# Side-chain changes in a minibinder against a 3-dehydroquinate synthase domain protein

A tyrosine on an exposed strand, flanked by helices, marked the centre of the site. The target was a 3-dehydroquinate synthase N-terminal domain-containing protein from Erysipelotrichales, possibly a single domain of it.

Target sequence: MQTEKQQVYHCRGIVKQLNAYIKADKLLILCESDVPAEIKKDITAQFPEAACYTVPGTAHIKTFDHLEAIVRFLYQSGCQKDSSLLIIGNQQLKELGGFIASAYCCGIAYLYVPLTGNAAQHAASHFCGVDLMGIPDVLQSCHEPRMVFLDEDIFESEHNAA

Starting 94-residue minibinder: MKKKNYIVMIYIKNVTVDNIDNLYKEIDKLIDEKLEKKNIEKFGDDIFVGIMYPIKNLSKDTPVIIEAILSEEYSDANLEVLDEVFEEIEEKYN

Modelled complex:
């Protein structure tokens, strides 16, 4: 099976039209609790058949306990080989979700919406990792997001609010 | 002696698309308030809370799953706080 080539979309307002680009019938959404409610509503309204798991936006998310919780979400939601995982959040959540995606069903596609310019700088990276035994990233995988959605309206709003 | 993580799940109903985003904030606020009353510093990630729900079928009869994970080093006080919070949430929504 050939993997599709990675697509990085850099387009103002694109988060309001993700359903034009994401064709997965089985979408699972992993979202930070700190995502602005307006953005979350704009995205989730586009995928009424999806299930959502909202988790804390902590830098310490990359643990096996959190991995187990997210895997439980995937399993209970009927995640299959042709499912896609949409990650909305910071770099740490992307790295954990990507690691899970690399292993679940021998690999499922994931898609990434970073919310800040800092997260966007590494959003296309294949690096994924999980901490274990108190050691950062002791487990790693290489699994790039199939799609990355960089929305300048979100980044400009963040900069103007600073 | 190592403790296993303690995982607690509750099921609630009567959650709508209009209040699902507030649910996480409500739970987080209750945890903070009860920790403060017990004079416990909120310092670290002893209590992880995730909320699972279907988007389209979120109606008065659709169960929403609230999962809490207590770290290996959780205290009895953290467990008491979690039990109190989940009881209040269940009473409010069920």
């Amino acid at each position: 099976m050939q993997t599709e080539k990675q697509q990085v979309y850099h387009c103002r307002g694109i988060v309001k039209q993700l359903n034009a680009y994401i064709k997965a019938d089985k979408l699972l959404i992993l979202c930070e609790s700190d995502v602005p409610a307006e953005i979350k509503k704009d995205i989730t309204a586009q995928f009424p058949e999806a299930a959502c798991y909202t988790v804390p936006g902590t830098a310490h998310i990359k643990t096996f306990d959190h991995l187990e919780a997210i895997v439980r979400f995937l399993y209970q939601s009927g995640c299959q080989k042709d499912s896609s995982l949409l990650i909305i959040g910071n770099q740490q959540l992307k790295e954990l979700g990507g690691f899970i995606a690399s292993a679940y069903c021998c690999g499922i596609a994931y898609l990434y919406v970073p919310l800040t310019g800092n997260a966007a700088q590494h959003a296309a990276s294949h690096f994924c990792g999980v901490d274990l035994m108190g050691i950062p990233d002791v487990l790693q995988s290489c699994h790039e997001p199939r799609m990355v959605f960089l929305d300048e309206d979100i980044f400009e709003s963040e900069h103007n609010a600073a | 002696m190592k403790k296993k993580n303690y995982i607690v799940m509750i099921y609630i109903k009567n959650v709508t698309v209009d209040n699902i985003d507030n649910l996480y904030k409500e739970i987080d606020k209750l945890i903070d308030e009860k920790l403060e009353k017990k004079n416990i510093e909120k310092f670290g990630d002893d209590i992880f809370v995730g909320i699972m729900y279907p988007i389209k079928n979120l109606s008065k009869d659709t169960p929403v799953i609230i999962e809490a994970i207590l770290s290996e080093e959780y205290s009895d006080a953290n467990l008491e706080v979690l039990d109190e919070v989940f009881e209040e949430i269940e009473e409010k929504y069920n």

All structures and binding outcomes here came from computation, and none from experiment. Each mutant was built on, and compared with, the working design, meaning the best one so far.

## 1. Val17Tyr and Tyr24Leu

Binder Val17, in a loop, had no lasting target contact, while Tyr24, in the first helix, rested against target Ser33 and Pro56. Predicted affinity was lower with both changes, and the starting design stayed. The mutant could not be placed reliably, and neither change could be blamed alone.

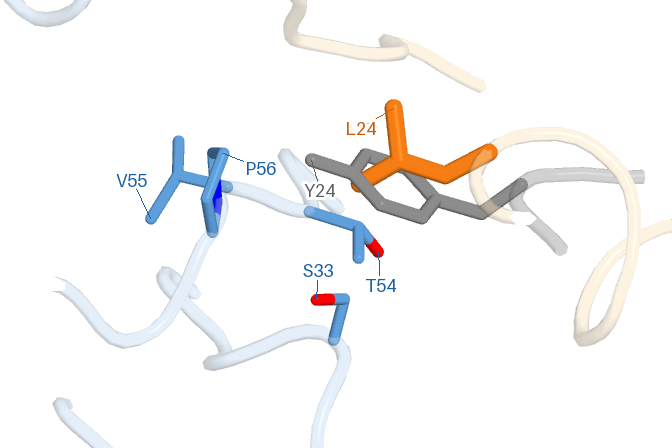
Tyr24Leu beside target Ser33 and Pro56, with the old side chain gray, the new one orange and target residues blue. Throughout, dashed lines are the polar contacts of just the one model drawn; the text goes by what most predictions agree on, which may be fewer bonds.

## 2. Tyr24His

The same tyrosine over target Ser33 and Pro56 became histidine. Predicted affinity rose sharply, making this the working design. His24 lay against target Ser33 and Val55. A smaller polar ring may have fitted better, though the contacts hardly explained so large a gain.

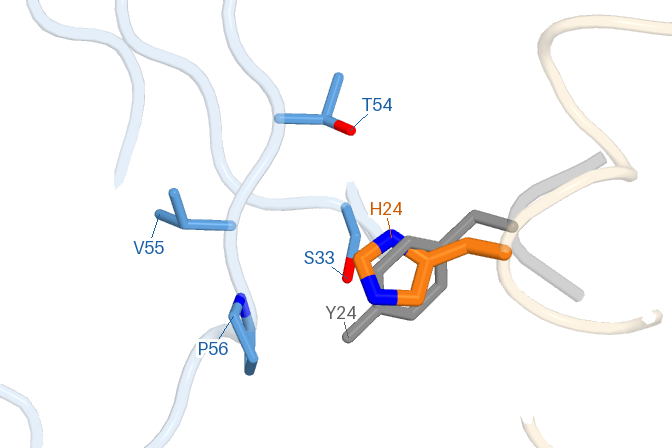
Tyr24His with target Ser33, Val55 and Pro56.

## 3. Asn5His and Val49Ile

Binder loop residue Asn5 hydrogen-bonded to target Asp65, and Val49, in the second strand, only grazed target Thr54, Val55 and Pro56. The pair was predicted to be beneficial, and both were kept. His5 lay against Asp65 and preserved the bond, Ile49 remained peripheral, and binder Met52 reached target Gln76. Either larger side chain might have improved packing.

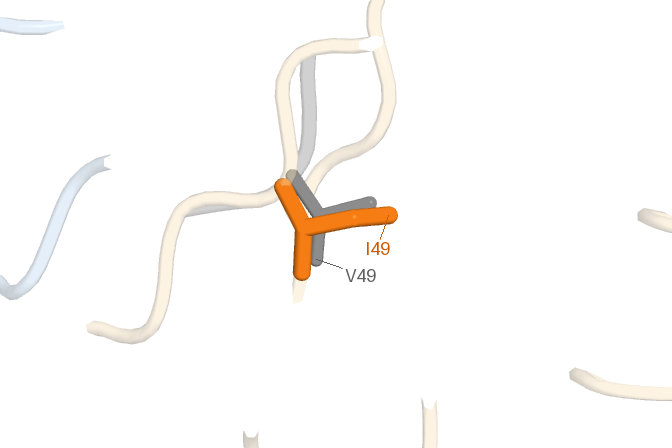
Val49Ile, with no target residue near enough to show.

## 4. His24Glu

In the working design, binder His24 leaned on target Ser33. With glutamate there, predicted affinity fell steeply, so histidine stayed. Glu24 hydrogen-bonded to Ser33, but binder Asp21 and Ile69 lost their packing against target Lys41 and Asp65, respectively. The new bond probably could not repay the cost of partly burying a charge.

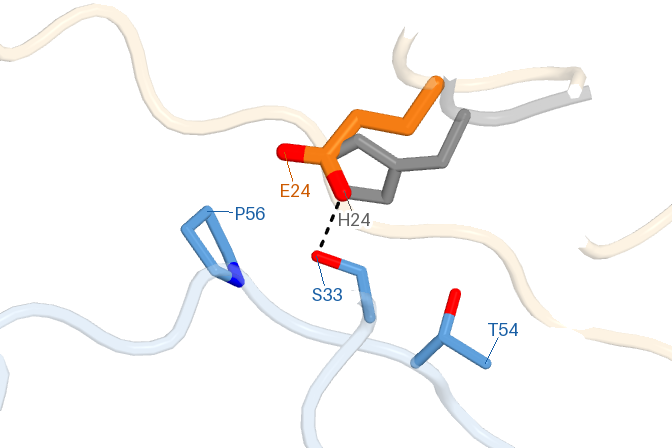
His24Glu with target Ser33, Thr54 and Pro56.

## 5. His24Phe and Ile51Asp

Binder His24 touched target Ser33, while Ile51, in the second strand, paired its backbone with target Thr54. The changes were predicted to be strongly deleterious and were dropped. No dependable binding geometry emerged. Aspartate suits strands poorly and may have disturbed the pairing, but phenylalanine could also have contributed.

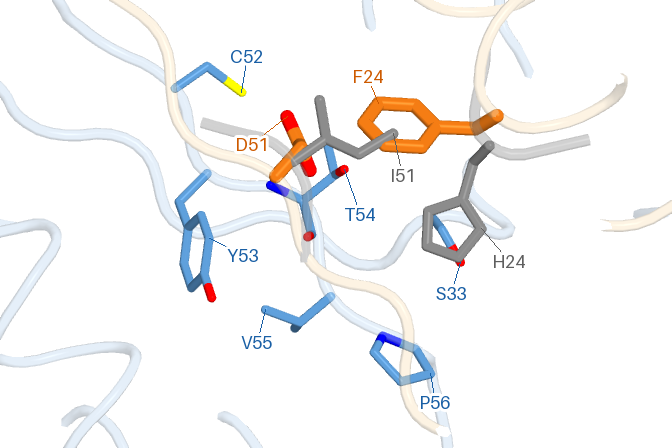
Ile51Asp and His24Phe overlaid on the earlier pose, near target Ser33 and Cys52 through Pro56.

## 6. Tyr53Arg

Binder Tyr53, in the second strand, hydrogen-bonded to target Lys40 and met target Cys52 through both packing and backbone pairing. Predicted affinity was much lower with arginine, and tyrosine was retained. The mutant's placement was uncertain. Plausibly, it suffered from losing the ring and bringing a positive charge near Lys40.

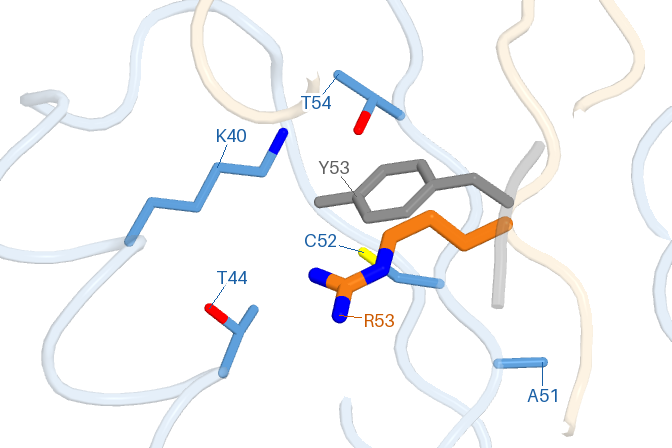
Binder Tyr53Arg with target Lys40, Thr44 and Cys52.

## 7. Ile51Asn and Ile55Gln

Binder Ile51 and Ile55 made backbone hydrogen bonds to target Thr54 and Ala50, respectively. Ile55, in a loop, also nestled among target Thr44, Pro48, Ala50 and Cys52. Predicted affinity fell greatly, and the mutant was discarded. No trustworthy complex was obtained. Either polar replacement could have loosened the hydrophobic packing supporting this stretch.

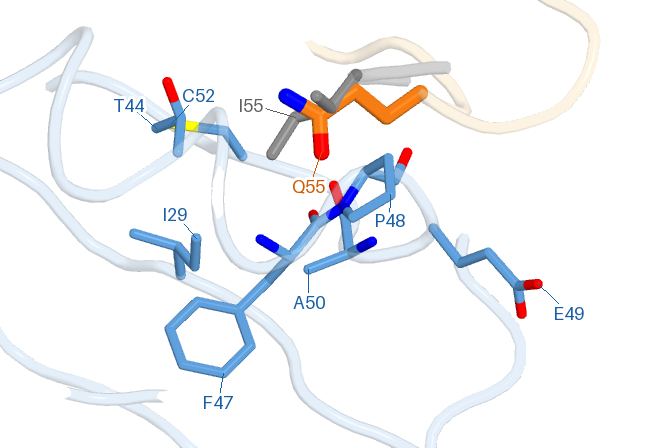
Ile55Gln with target Thr44, Pro48, Ala50 and Cys52.

## 8. Ile69Val

Ile69, in the binder's third strand, sat against target Asp65. Shortening it was predicted to be neutral, and the working design kept isoleucine. Val69 made the same contact, suggesting that the extra carbon added little.

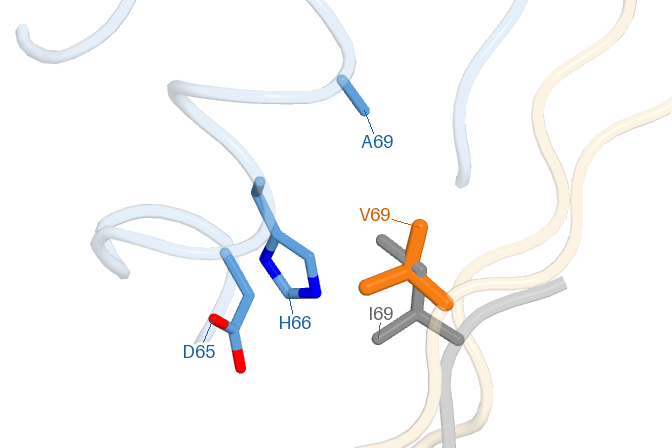
Ile69Val with target Asp65, His66 and Ala69.

## 9. Gly50Gln

Gly50, in the binder's second strand, lightly brushed target Tyr53 and Thr54. Glutamine was predicted to be highly deleterious, so glycine remained. The model gave no reliable arrangement, but there may have been no room for a long side chain so near the target strand.

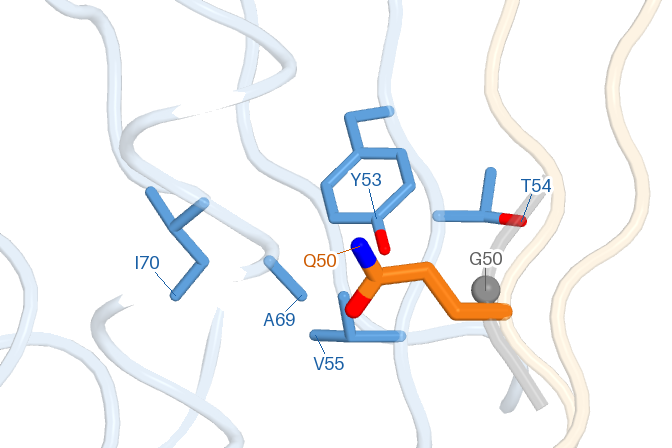
Gly50Gln overlaid on the earlier pose, among target Tyr53, Val55, Ala69 and Ile70.

## 10. Ile55Thr

Binder Ile55 occupied the hollow lined by target Thr44, Pro48, Ala50 and Cys52. Predicted affinity fell with threonine, which was not kept. Thr55 hydrogen-bonded to the target backbone at Phe47, Pro48 and Ala50 and touched Ala51, but stopped packing against Pro48 and Cys52. Binder Lys56 also lost its backbone bond to Pro48. Polar bonds apparently could not replace the hydrophobic fit.

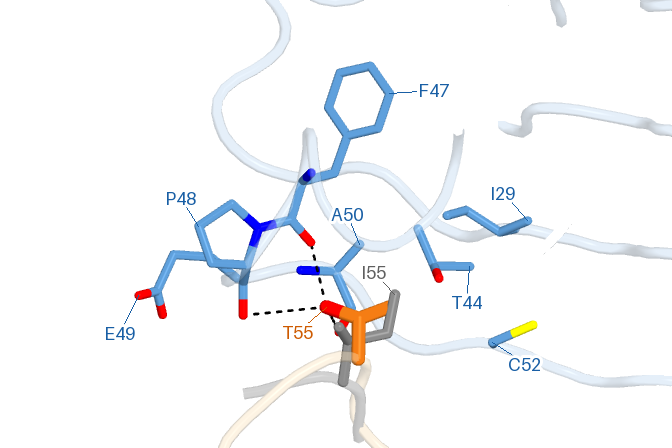
Ile55Thr with target Thr44, Phe47, Pro48 and Ala50.

## 11. Glu67Ala

From the binder's third strand, Glu67 hydrogen-bonded to target Tyr53 and formed a salt bridge with target Arg72. The alanine mutant had far lower predicted affinity and was set aside. Its position on the target was unresolved. Alanine can make neither interaction, which likely accounted for the loss.

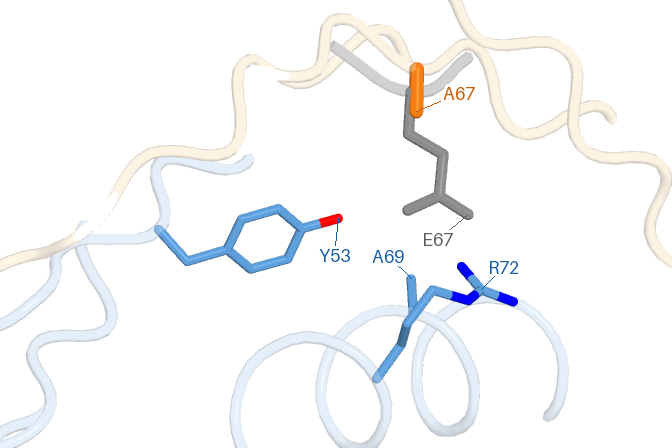
Glu67Ala overlaid on the earlier pose, facing target Tyr53, Ala69 and Arg72.

## 12. Ile49Asp

Binder Ile49 only skimmed target Thr54, Val55 and Pro56. Predicted affinity fell sharply with aspartate, leaving the working design unchanged. No convincing bound structure resulted. The sparse original contacts did not explain this, but a charge may have destabilised the binder's pairing strand.

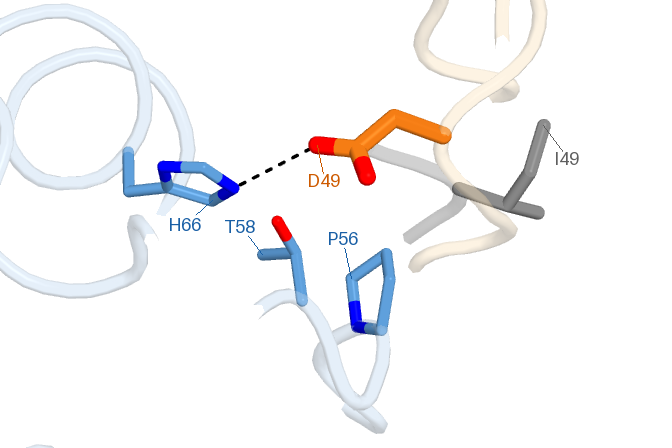
Ile49Asp with target Pro56, Thr58 and His66.

## 13. Phe48Val and Ile51Val

Phe48, in the binder's second strand, lay among target Tyr53, Val55, Pro56, Ile61, His66 and Ala69, while binder Ile51 paired with target Thr54. Together the changes were predicted to be strongly deleterious, and neither was adopted.

Val48 reached only Pro56 and His66, whereas Val51 kept its backbone bond. Binder His24 gained packing and a hydrogen bond with Thr54, and binder Asp21 stopped packing against target Lys41. An underfilled pocket seemed the likeliest cause, although Phe48Val was never tested alone.

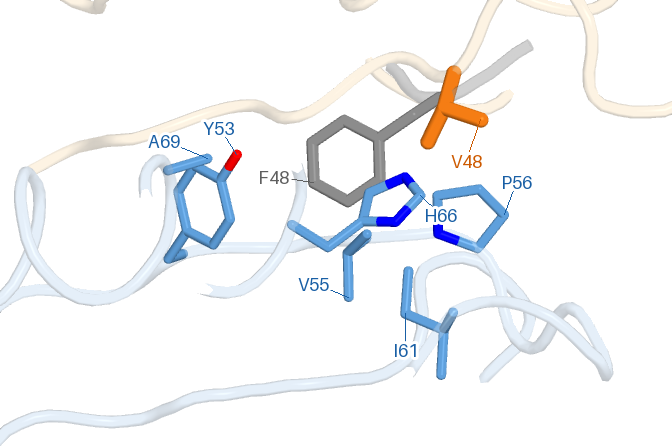
Phe48Val with target Tyr53, Val55, Pro56, Ile61, His66 and Ala69.

## 14. Met52Glu

Met52, in the binder's second strand, stretched across target Tyr53, Phe73 and Gln76. Predicted affinity was about the same with glutamate, and methionine stayed. Glu52 still touched both rings but not Gln76, and binder Met9 lost contact with target Arg72. Glutamate's methylene groups perhaps supplied enough packing.

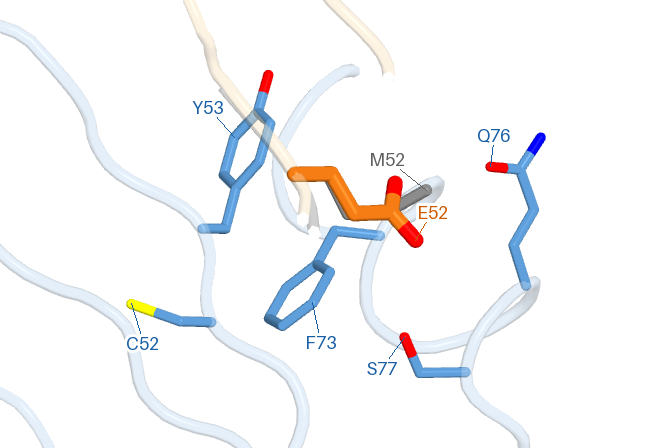
Met52Glu with target Tyr53, Phe73 and Gln76.

## 15. Ile7Tyr

Ile7, in the binder's first strand, made no consistent target contact. Predicted affinity was much higher with tyrosine, and the mutant became the working design. Tyr7 hydrogen-bonded to target Arg72. Binder Ser71 bonded to target Asp65 as binder His5 let go of it, and binder Asp45 settled against target Thr58. Tyrosine's reach and hydroxyl probably extended the polar network around Arg72.

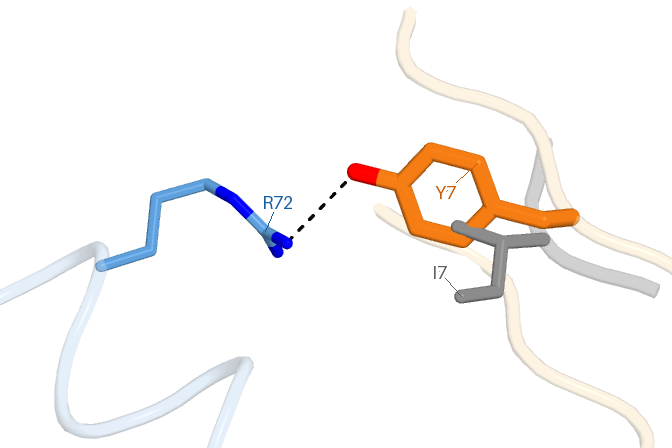
Ile7Tyr with target Arg72.

## 16. Ile49Thr

Binder Ile49, at the fringe of target Thr54 through Pro56, became threonine. Predicted affinity fell steeply, and isoleucine was retained. Thr49 held no persistent contact and the binder shifted. Its Tyr7 lost the bond to target Arg72, and its Asp21 lost both packing with target Ala37 and a salt bridge to Lys41. Since threonine suits strands, this result and Ile49Asp together suggested a need for hydrophobic support.

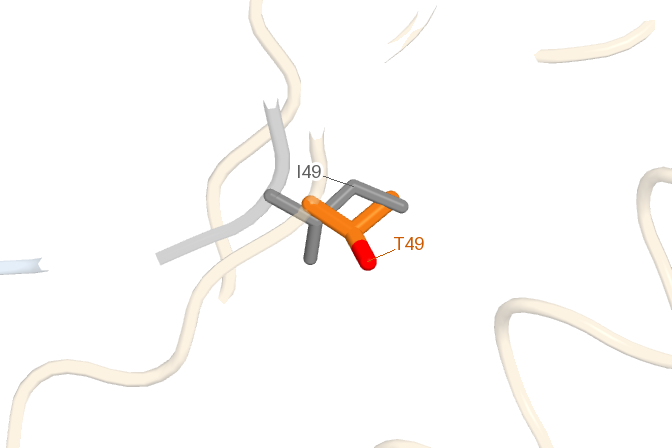
Ile49Thr with the old binder overlaid on the new pose and no target residue near enough to show.

## The resulting design

Mutant 15 was the best overall, carrying Asn5His, Ile7Tyr, Tyr24His and Val49Ile. Its predicted affinity was far higher than the start's, and its interface was modelled with confidence.

Final sequence: MKKKHYYVMIYIKNVTVDNIDNLHKEIDKLIDEKLEKKNIEKFGDDIFIGIMYPIKNLSKDTPVIIEAILSEEYSDANLEVLDEVFEEIEEKYN

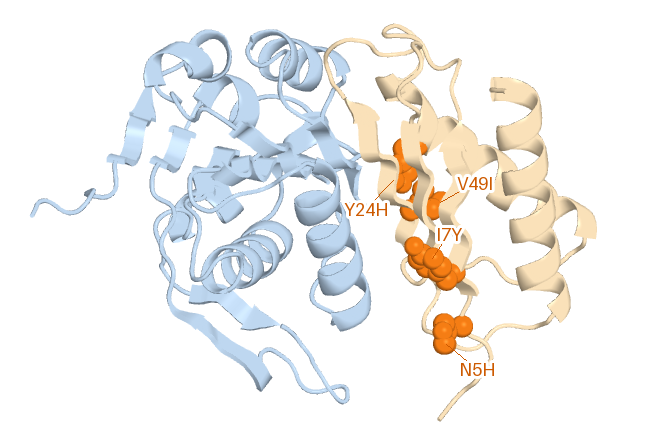
The final complex, with the target pale blue, the binder pale orange and side chains differing from the start as orange spheres.

## What the predictions favored

The predictions favored a binder whose backbone at positions 51, 53, 55 and 56 paired with target Thr54, Cys52, Ala50 and Pro48. Along that stretch, they preferred a large hydrophobic ring at binder position 48, tyrosine at 53 toward target Lys40, and a branched hydrophobic residue at 55. Beyond it, they favored binder Glu67 and Tyr7 around target Arg72, and histidine at 24 beside target Ser33. Binder position 49 did best when hydrophobic despite scant target contact, while 52 tolerated glutamate and 69 tolerated valine.

The binder changes to avoid were polar residues at 49 or 55, a long side chain replacing Gly50, negative charge at 24, positive charge at 53 and loss of the carboxylate at 67. Polar residues at 51 and a smaller one at 48 also looked unfavorable, though each was seen only alongside another change.